# The S23 ribosomal protein and a nanobody: an interface examined residue by residue

The target was the S23 ribosomal protein from the PVC group, possibly one domain of it: MTQGYRQLEVWKQGKQIAVQIYRITNGPPWDRDWGLRDQVRRAAVSIPSNIGEGDARGSNRDSIRFFRIALGSLAELETQLEIAQEIGYLPPDQLRQLAVDLQLLGARLGALIRSRSDT

The starting nanobody, with both chains numbered sequentially from the first residue shown: EVQLQASGGGLVQPGGSLRLSCAASGIISRFFAISWYRQAPGKQREVVATILKDGKTIYQDSVEGRFTISRDMAKNTVYLQMNSLKPEDTAVYFCNAFDASGNGRDYWGQGTQVTVSS

Here is the predicted structure of the unmutated complex.
């Protein structure tokens, strides 16, 4: 079993963000809105999951496809967190902190995709 | 192997300034992103400031307007100018370089202690 993707900074950062999303969404008001809670958790877990799957398959074409799926999940999570902040589930300063991490992850992941596209 | 060396930490009073340096043993223009992280005792390491290959900068909300990341390509060095320092800025500061052209590998420097105390 390869463990190469565990060395990727984008995977480490994605995993850290997913863990933080679970911590943030544990308890009120999130436990009274299972729909949005499940959606943000799903999007957050999908990011590192797709990074790991793409890298583990061992070809640049497969890794690029899955990394783009991870970027889509990142955009989905950003959207859901902005909604959460606007409906009062997430303090604005907490959203701003997450946004910095997501912006950096997206930039790094985009750069990795471009690098693997240029063979 | 790229090696990073962070320096410039020290003890400073609230409101003071420090300039951190991260010297690289190789060409820094190869990295997509160079970041400063910090870690306070008992807390997780967090990104503070990043400069991207194209020069775009990203700052943690708590330091924006007070900290400035910059680079000198000729000296292969990245700087963090820290102004209006607060006790909550006390931490070990680390530099990190992300190399997209490799296997998405990152490189870490040794930390430098910053202490803000009256």
């Amino acid at each position: 079993m390869t463990q190469g993707y565990r060395q990727l900074e984008v995977w480490k950062q994605g995993k850290q963000i997913a863990v933080q999303i679970y911590r943030i969404t544990n308890g009120p008001p999130w436990d009274r809105d299972w729909g949005l809670r499940d959606q943000v958790r799903r999007a957050a877990v999908s990011i590192p999951s797709n990074i790991g799957e793409g890298d583990a398959r061992g070809s640049n074409r497969d890794s690029i496809r899955f990394f783009r799926i991870a970027l889509g999940s990142l955009a989905e999570l950003e959207t859901q967190l902005e909604i959460a902040q606007e409906i009062g589930y997430l303090p604005p300063d907490q959203l701003r902190q997450l946004a910095v991490d997501l912006q950096l992850l997206g930039a790094r992941l985009g750069a990795l995709i471009r690098s693997r596209s240029d063979t | 192997e790229v090696q990073l060396q962070a320096s410039g930490g020290g003890l400073v009073q609230p409101g003071g300034s420090l300039r951190l340096s991260c010297a690289a043993s190789g060409i820094i223009s190869r990295f997509f992103a160079i970041s400063w992280y910090r870690q306070a005792p008992g807390k997780q390491r967090e990104v503070v400031a990043t400069i991207l290959k194209d020069g775009k900068t990203i700052y943690q909300d708590s330091v924006e307007g007070r900290f400035t990341i910059s680079r000198d390509m000729a000296k292969n060095t990245v700087y963090l100018q820290m102004n209006s320092l607060k006790p909550e800025d006390t931490a070990v500061y680390f530099c990190n370089a992300f190399d997209a052209s490799g296997n998405g590998r990152d490189y870490w420097g040794q930390g430098t202690q910053v202490t803000v105390s009256s």

Structures and rankings alike came from computation; no binding was measured, so whether any of these designs binds is unknown.

## The CDR3 tip and CDR1

N103R changed a residue near the tip of the binder's CDR3. The candidate was predicted to bind better than the template, which at this point was the starting nanobody. N103 had only grazed the target's L8, L112 and R116. R103 lay against G4, formed a salt bridge with the target's D55 and made a hydrogen bond to R116 through its backbone. The new charge pairing probably helped, even though R103 also sat near the like-charged R116. R103 entered the template.

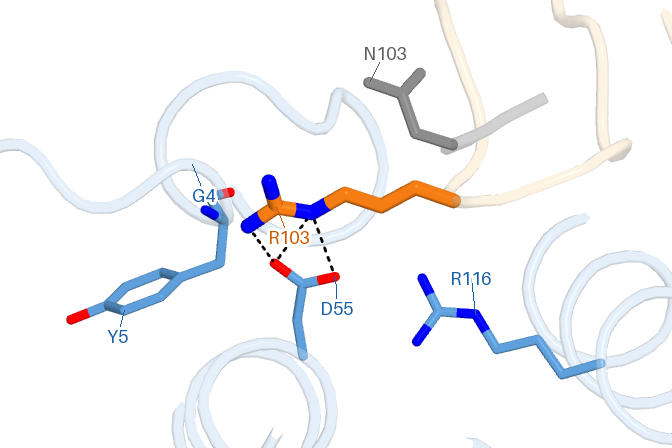
Close-up of N103R, with the old side chain in gray, the new one in orange and the target's G4, Y5, D55 and R116 in blue. In every panel, a dashed line is a polar contact in that particular model; the text goes by what most predictions agree on, which may be fewer bonds.

A33D placed an acid in CDR1, where the alanine had made no steady contact with the target. This candidate also ranked better than the template. D33 formed a salt bridge with the target's R108, and opposite charges meeting there offer a likely reason. There were losses elsewhere: the binder's S35 gave up a hydrogen bond to R108, I58 no longer reached L104, and the backbone of G102 let go of S115. The template now carried both D33 and R103.

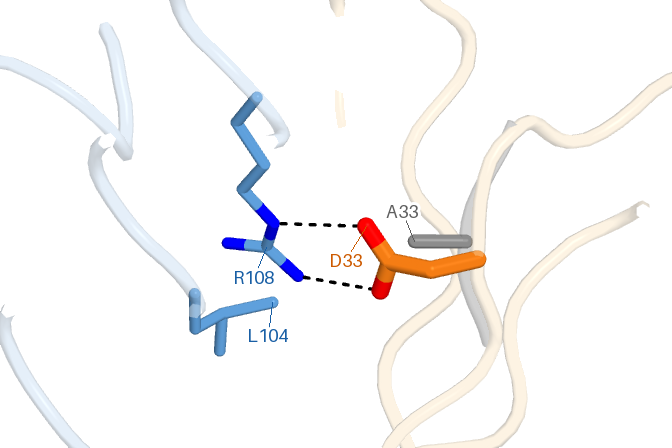
Close-up of A33D, with the target's L104 and R108 drawn.

## CDR2 and the neighboring loops

The next candidate combined D33A in CDR1 with K56R and I58T in CDR2. Its predicted binding was far weaker than the template's. A33 could not maintain the salt bridge to R108, and T58 lost the contacts that I58 had made with the target's V100 and Q103. K56 had only brushed Q103, and R56 had no steady contact. Losing a charge pair and a greasy side chain together plausibly hurt, but this candidate could not separate their shares. The template stayed as it was.

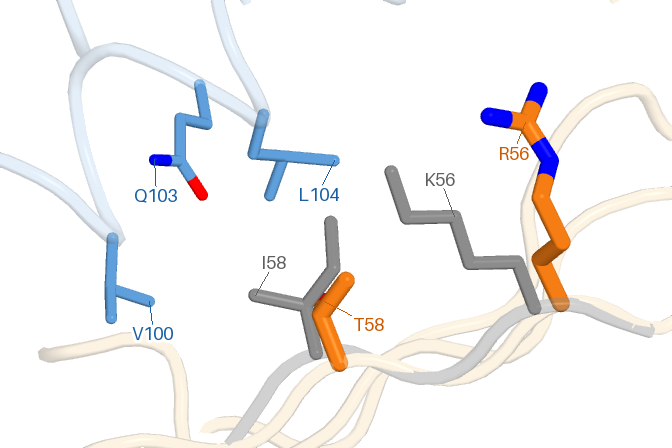
Close-up of I58T and K56R, with the target's V100, Q103 and L104 drawn.

Y59I in CDR2 was then combined with S101R and G104Q in CDR3. By the model, this candidate was far less likely to bind than the template. In the template all three positions were peripheral: Y59 grazed V100, S101 grazed S115, and G104 lay lightly near L8, L112 and R116. The variant's placement on the target could not be trusted, so its contacts explain nothing, and no single mutation can be blamed. None was kept.

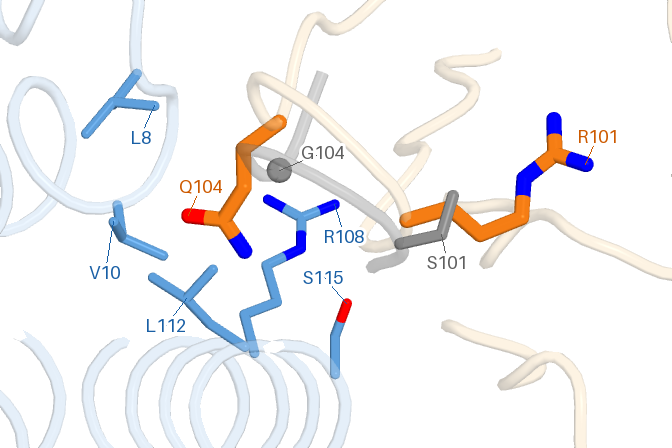
Close-up of G104Q and S101R, with the target's L8, V10, R108, L112 and S115 drawn.

K56R was also tried alone. The candidate ranked level with the template. K56 had made only slight contact with the target's Q103, and R56 made no steady contact at all. Exchanging one positive side chain for another at this margin appears to matter little. It also suggests that K56R was not what sank the earlier combination with D33A and I58T. K56 remained in the template.

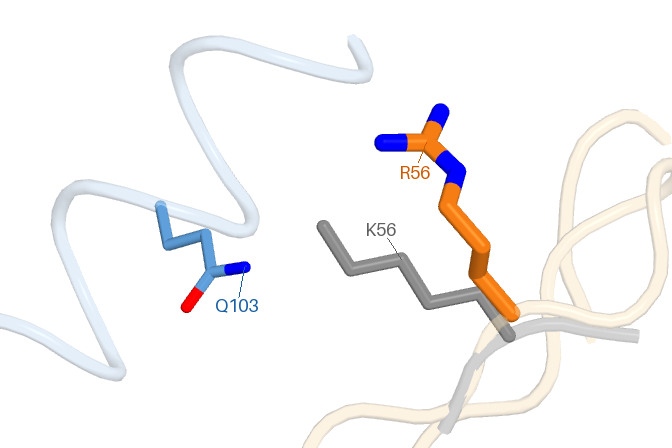
Close-up of K56R, with the target's Q103 drawn.

## The aromatic anchor of CDR3 and its surroundings

F98L replaced an aromatic residue in CDR3 with a smaller, still hydrophobic one. The candidate ranked far lower than the template. F98 had rested against the target's V10, R108 and L112; L98 kept only R108. I58 regained L104, but that did not offset the change. The likeliest reading is that leucine, though greasy, was too small to cover the same surface. F98 stayed.

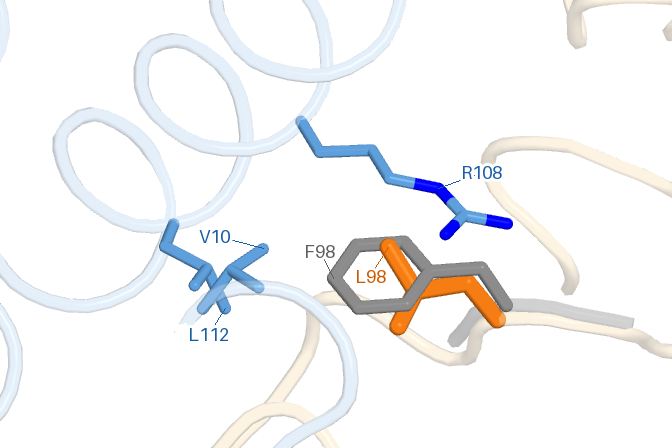
Close-up of F98L, with the target's V10, R108 and L112 drawn.

Another candidate joined D33Y in CDR1, T50I in CDR2 and F98T in CDR3. It was predicted to bind far worse than the template. D33 had paired with R108, T50 had touched L104, and F98 had covered V10, R108 and L112. The model did not settle on a dependable pose for the variant, so the new side chains' contacts cannot be read. Losing both the acid and the aromatic ring is consistent with the drop, but the three effects remain entangled. The template was unchanged.

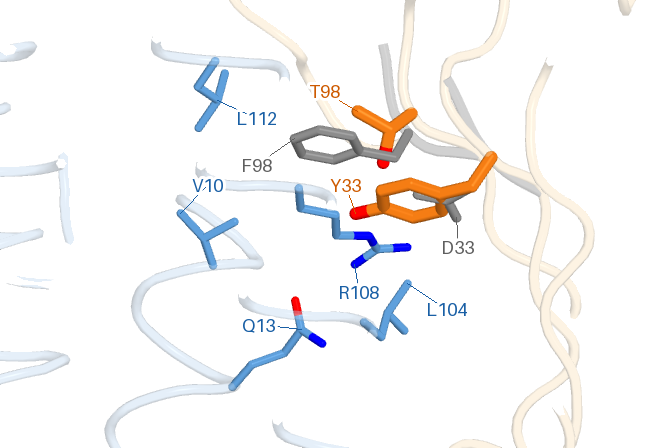
Close-up of D33Y and F98T, with the variant laid onto the earlier design's pose and the target's V10, Q13, L104, R108 and L112 drawn.

D106R reversed a charge toward the end of CDR3. Predicted binding became far weaker than the template's. This is a puzzling result, because D106 had lain against the target's E9, an acid beside an acid, whereas R106 formed a salt bridge with that same residue. The arginine also came near the positively charged R108, and the binder's Q44 lost its contact with Q16. Those costs look modest beside the size of the fall, so the contacts do not fully explain it. D106 was retained.

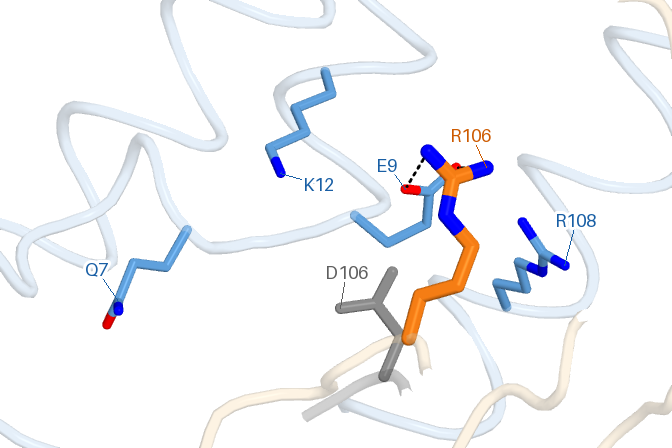
Close-up of D106R, with the target's Q7, E9, K12 and R108 drawn.

## CDR2 position 58 and the CDR3 glycine

I58F enlarged a hydrophobic residue in CDR2. The candidate ranked about the same as the template. I58 had rested on the target's V100 and Q103; F58 kept Q103, gave up V100 and gained L104. One hydrophobic side chain stood in for another with an exchange of neighbors, which fits the absence of any clear change. I58 stayed in the template.

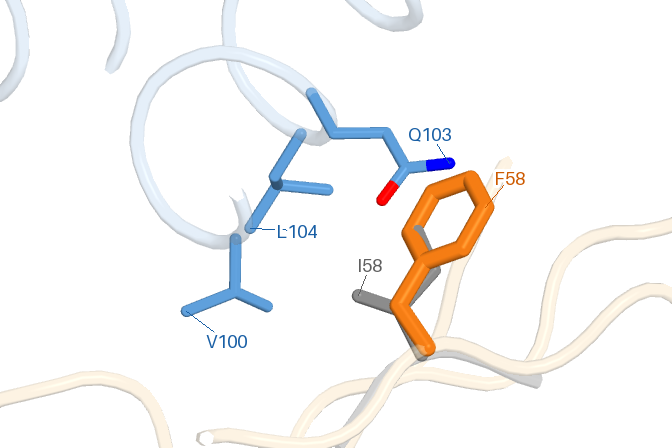
Close-up of I58F, with the target's V100, Q103 and L104 drawn.

G102Y put a large aromatic side chain on a CDR3 glycine. By the model, this candidate was far less likely to bind than the template. The backbone of G102 had made a hydrogen bond to the target's R116; Y102 had no steady contact. Nearby, R103 lost its contact with G4, and Q44 lost Q16. A bulky group where there had been no side chain probably disturbed the loop's fit. The glycine was kept.

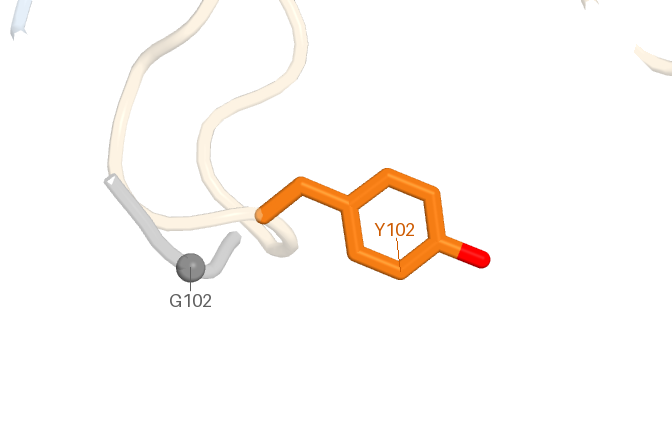
Close-up of G102Y, with the old binder laid onto the new pose and no target residue close enough to be drawn.

## Charged positions considered together

One candidate removed three charges at once: D33A in CDR1, with R103N and D106N in CDR3. It ranked far worse than the template. A33 only skimmed R108, where D33 had formed a salt bridge. N103 made a hydrogen bond to R116 but lost the contact with G4 and the salt bridge to D55. N106 still lay against E9, now without the like charge. Losing two salt bridges is a reasonable explanation, although the contribution of D106N cannot be isolated. The template kept all three charged residues.

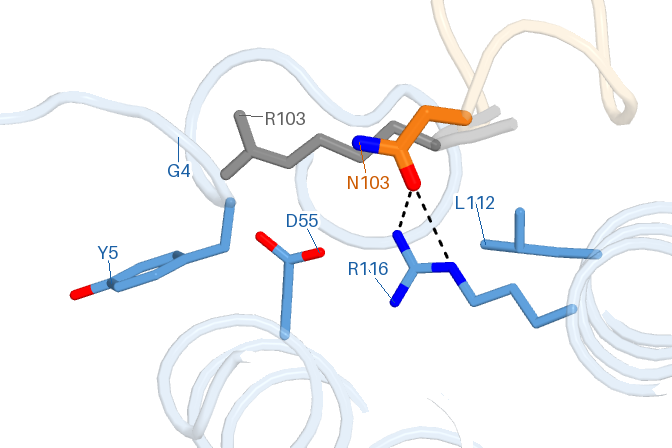
Close-up of R103N, with the target's G4, Y5, D55, L112 and R116 drawn.

## The core of CDR3

A100V added a little bulk in the middle of CDR3. Predicted binding was far weaker than the template's. A100 had touched the target's A111 and made a hydrogen bond to S115 through its backbone. V100 in the binder kept A111 but lost that hydrogen bond, while R103 drew away from G4 and Q44 from Q16. The extra volume may have been enough to push the loop out of place. Alanine was retained.

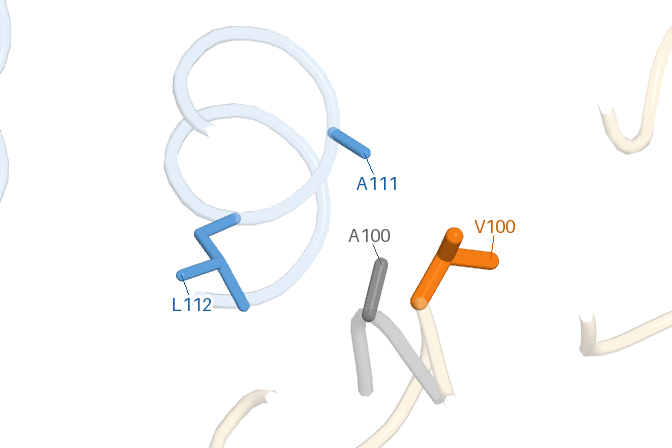
Close-up of A100V, with the target's A111 and L112 drawn.

F98R exchanged the CDR3 phenylalanine for a charged side chain. The candidate was predicted to bind far worse than the template. F98 had covered V10, R108 and L112 on the target, but the variant had no reliable modelled pose from which to read replacement contacts. A positive charge is a likely mismatch for a place beside two hydrophobic residues and the positive R108. F98 remained.

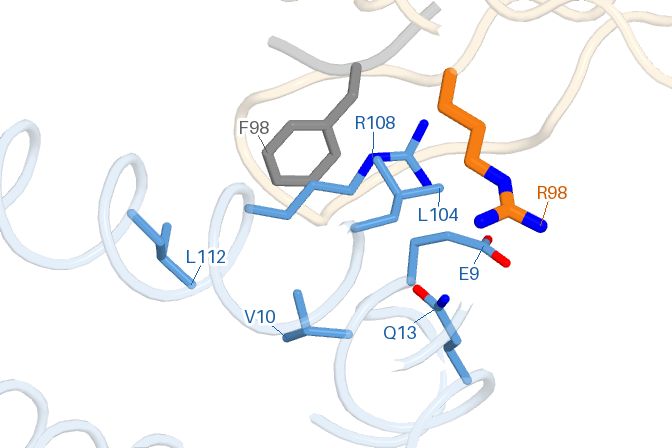
Close-up of F98R, with the target's E9, V10, Q13, L104, R108 and L112 drawn.

R103K exchanged one positive side chain for another near the CDR3 tip. The candidate's ranking was essentially that of the template. K103 preserved the salt bridge with the target's D55 and the backbone hydrogen bond to R116, though it lost the contact with G4, and Q44 lost Q16. Retaining the positive charge is the simplest explanation for so little change. R103 stayed in the template.

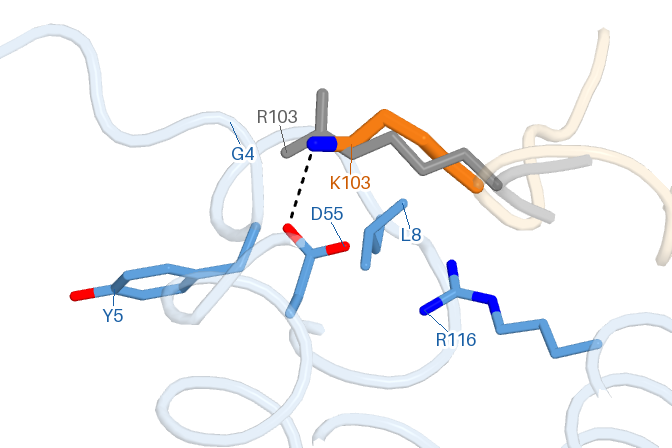
Close-up of R103K, with the target's G4, Y5, L8, D55 and R116 drawn.

A100K put a long, charged side chain at the central CDR3 alanine. The candidate ranked worse than the template, though the fall was less severe than with A100V. K100 still touched A111, added contact with S115 and kept the backbone hydrogen bond to S115. Its listed contacts therefore do not account for the loss. Since valine and lysine both fared worse, side chains larger than alanine may simply fit poorly here. A100 was kept.

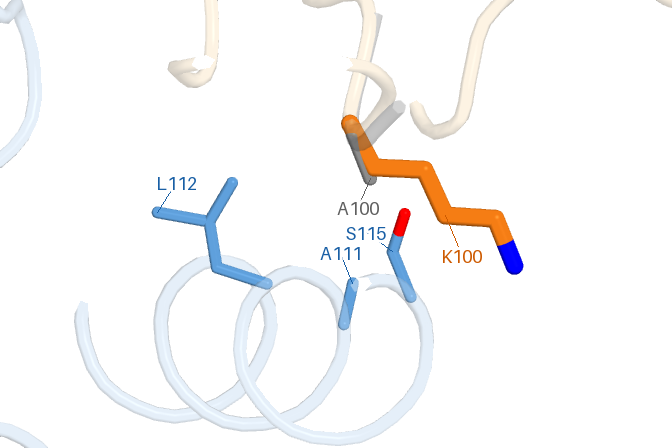
Close-up of A100K, with the target's A111, L112 and S115 drawn.

The following candidate changed three adjacent CDR3 residues: S101A, G102L and R103I. Its predicted binding was far weaker than the template's. A101 grazed S115 much as S101 had. L102 lost the backbone hydrogen bond to R116 and only skimmed S115. I103 lay against L8, but could not replace the salt bridge from R103 to D55. The missing positive charge is a plausible contributor, though the mutations came together and their effects cannot be divided. The template did not change.

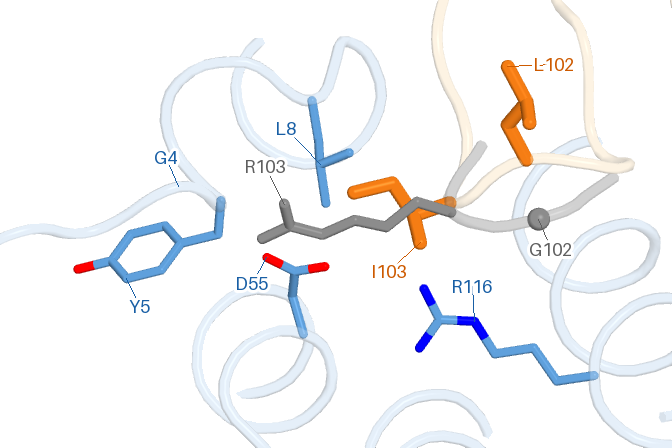
Close-up of R103I and G102L, with the target's G4, Y5, L8, D55 and R116 drawn.

## The CDR2 face and the end of the CDR3 loop

L52F, K56R and Y59W were combined within CDR2. This candidate was predicted to bind better than the template. L52 had made no steady contact, whereas F52 rested against the target's L104 and A107. The binder's V47 also gained V100, and I58 regained L104. R56 made no steady contact, and W59 grazed V100 just as Y59 had. A larger hydrophobic surface from F52 is a likely source of the gain, but neither L52F nor Y59W was tested alone. All three mutations entered the template, alongside D33 and R103.

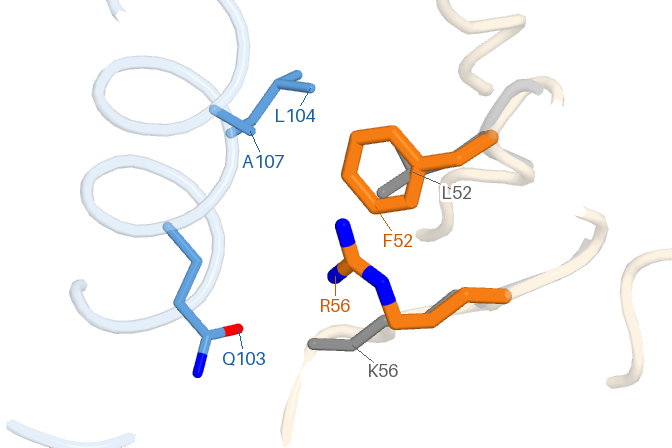
Close-up of L52F and K56R, with the target's Q103, L104 and A107 drawn.

G104K replaced a glycine late in CDR3 with a long, positive residue. The candidate ranked worse than the template. G104 had lightly touched L8 and L112; K104 only brushed Q7. R103 lost two hydrogen bonds, one from its side chain to the backbone of G4 and one from its own backbone to R116. D106 gained a salt bridge with K12 but left E9. The added bulk may have disturbed the loop around R103. G104 was retained.

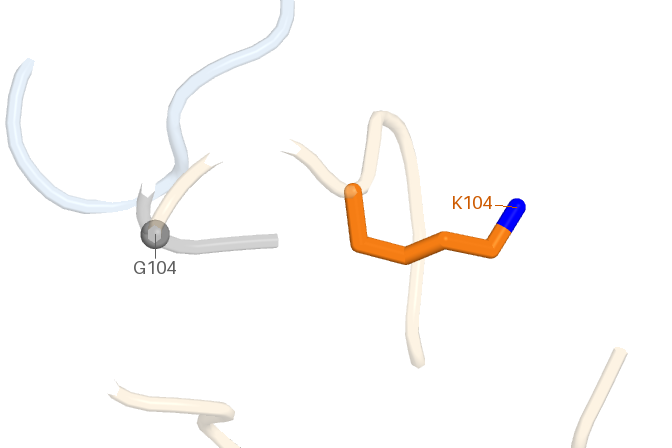
Close-up of G104K, with the old binder laid onto the new pose and no target residue close enough to be drawn.

## The resulting complex

The overall best design carried A33D, L52F, K56R, Y59W and N103R, and ranked far better than the starting nanobody: EVQLQASGGGLVQPGGSLRLSCAASGIISRFFDISWYRQAPGKQREVVATIFKDGRTIWQDSVEGRFTISRDMAKNTVYLQMNSLKPEDTAVYFCNAFDASGRGRDYWGQGTQVTVSS

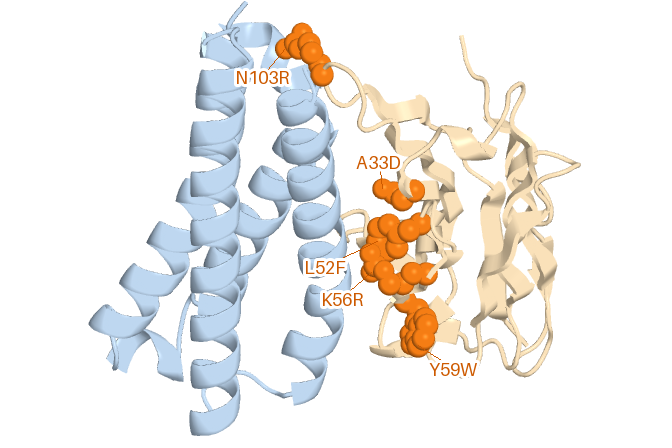
The whole final complex, with the target in pale blue, the binder in pale orange and the side chains that differ from the start shown as orange spheres.

## What this target wants from a binder

The predictions favor a binder that combines hydrophobic contact with well-placed charges along the target's helices. In CDR3, position 98 appears to need phenylalanine: leucine alone ranked far worse, as did arginine, and threonine failed within a combination. Its ring covers V10, R108 and L112.

Two charged positions stand out. An acid at 33 is favored opposite the target's R108, and a positive residue at 103 opposite D55. Arginine and lysine were nearly interchangeable at 103, while the candidates with asparagine or isoleucine there ranked lower. D106 is also best left alone, since arginine ranked far worse, even though its contacts do not show why.

CDR2 favors hydrophobic surface facing V100, L104 and A107. Isoleucine and phenylalanine served about equally at 58, while threonine appeared only in a losing combination. Phenylalanine at 52 looks useful, with the caution that its gain was shared with Y59W. Position 56 seems to tolerate either lysine or arginine.

The predictions advise against bulk in the tight part of CDR3. Position 100 favored alanine over valine and lysine, 102 favored glycine over tyrosine, and 104 favored glycine over lysine. Leucine at 102 and glutamine at 104 also lost, but only in combinations. F32 against A107, R108 and A111, and D61 paired with R96, look like supporting contacts in the model; neither was varied, so their importance remains open.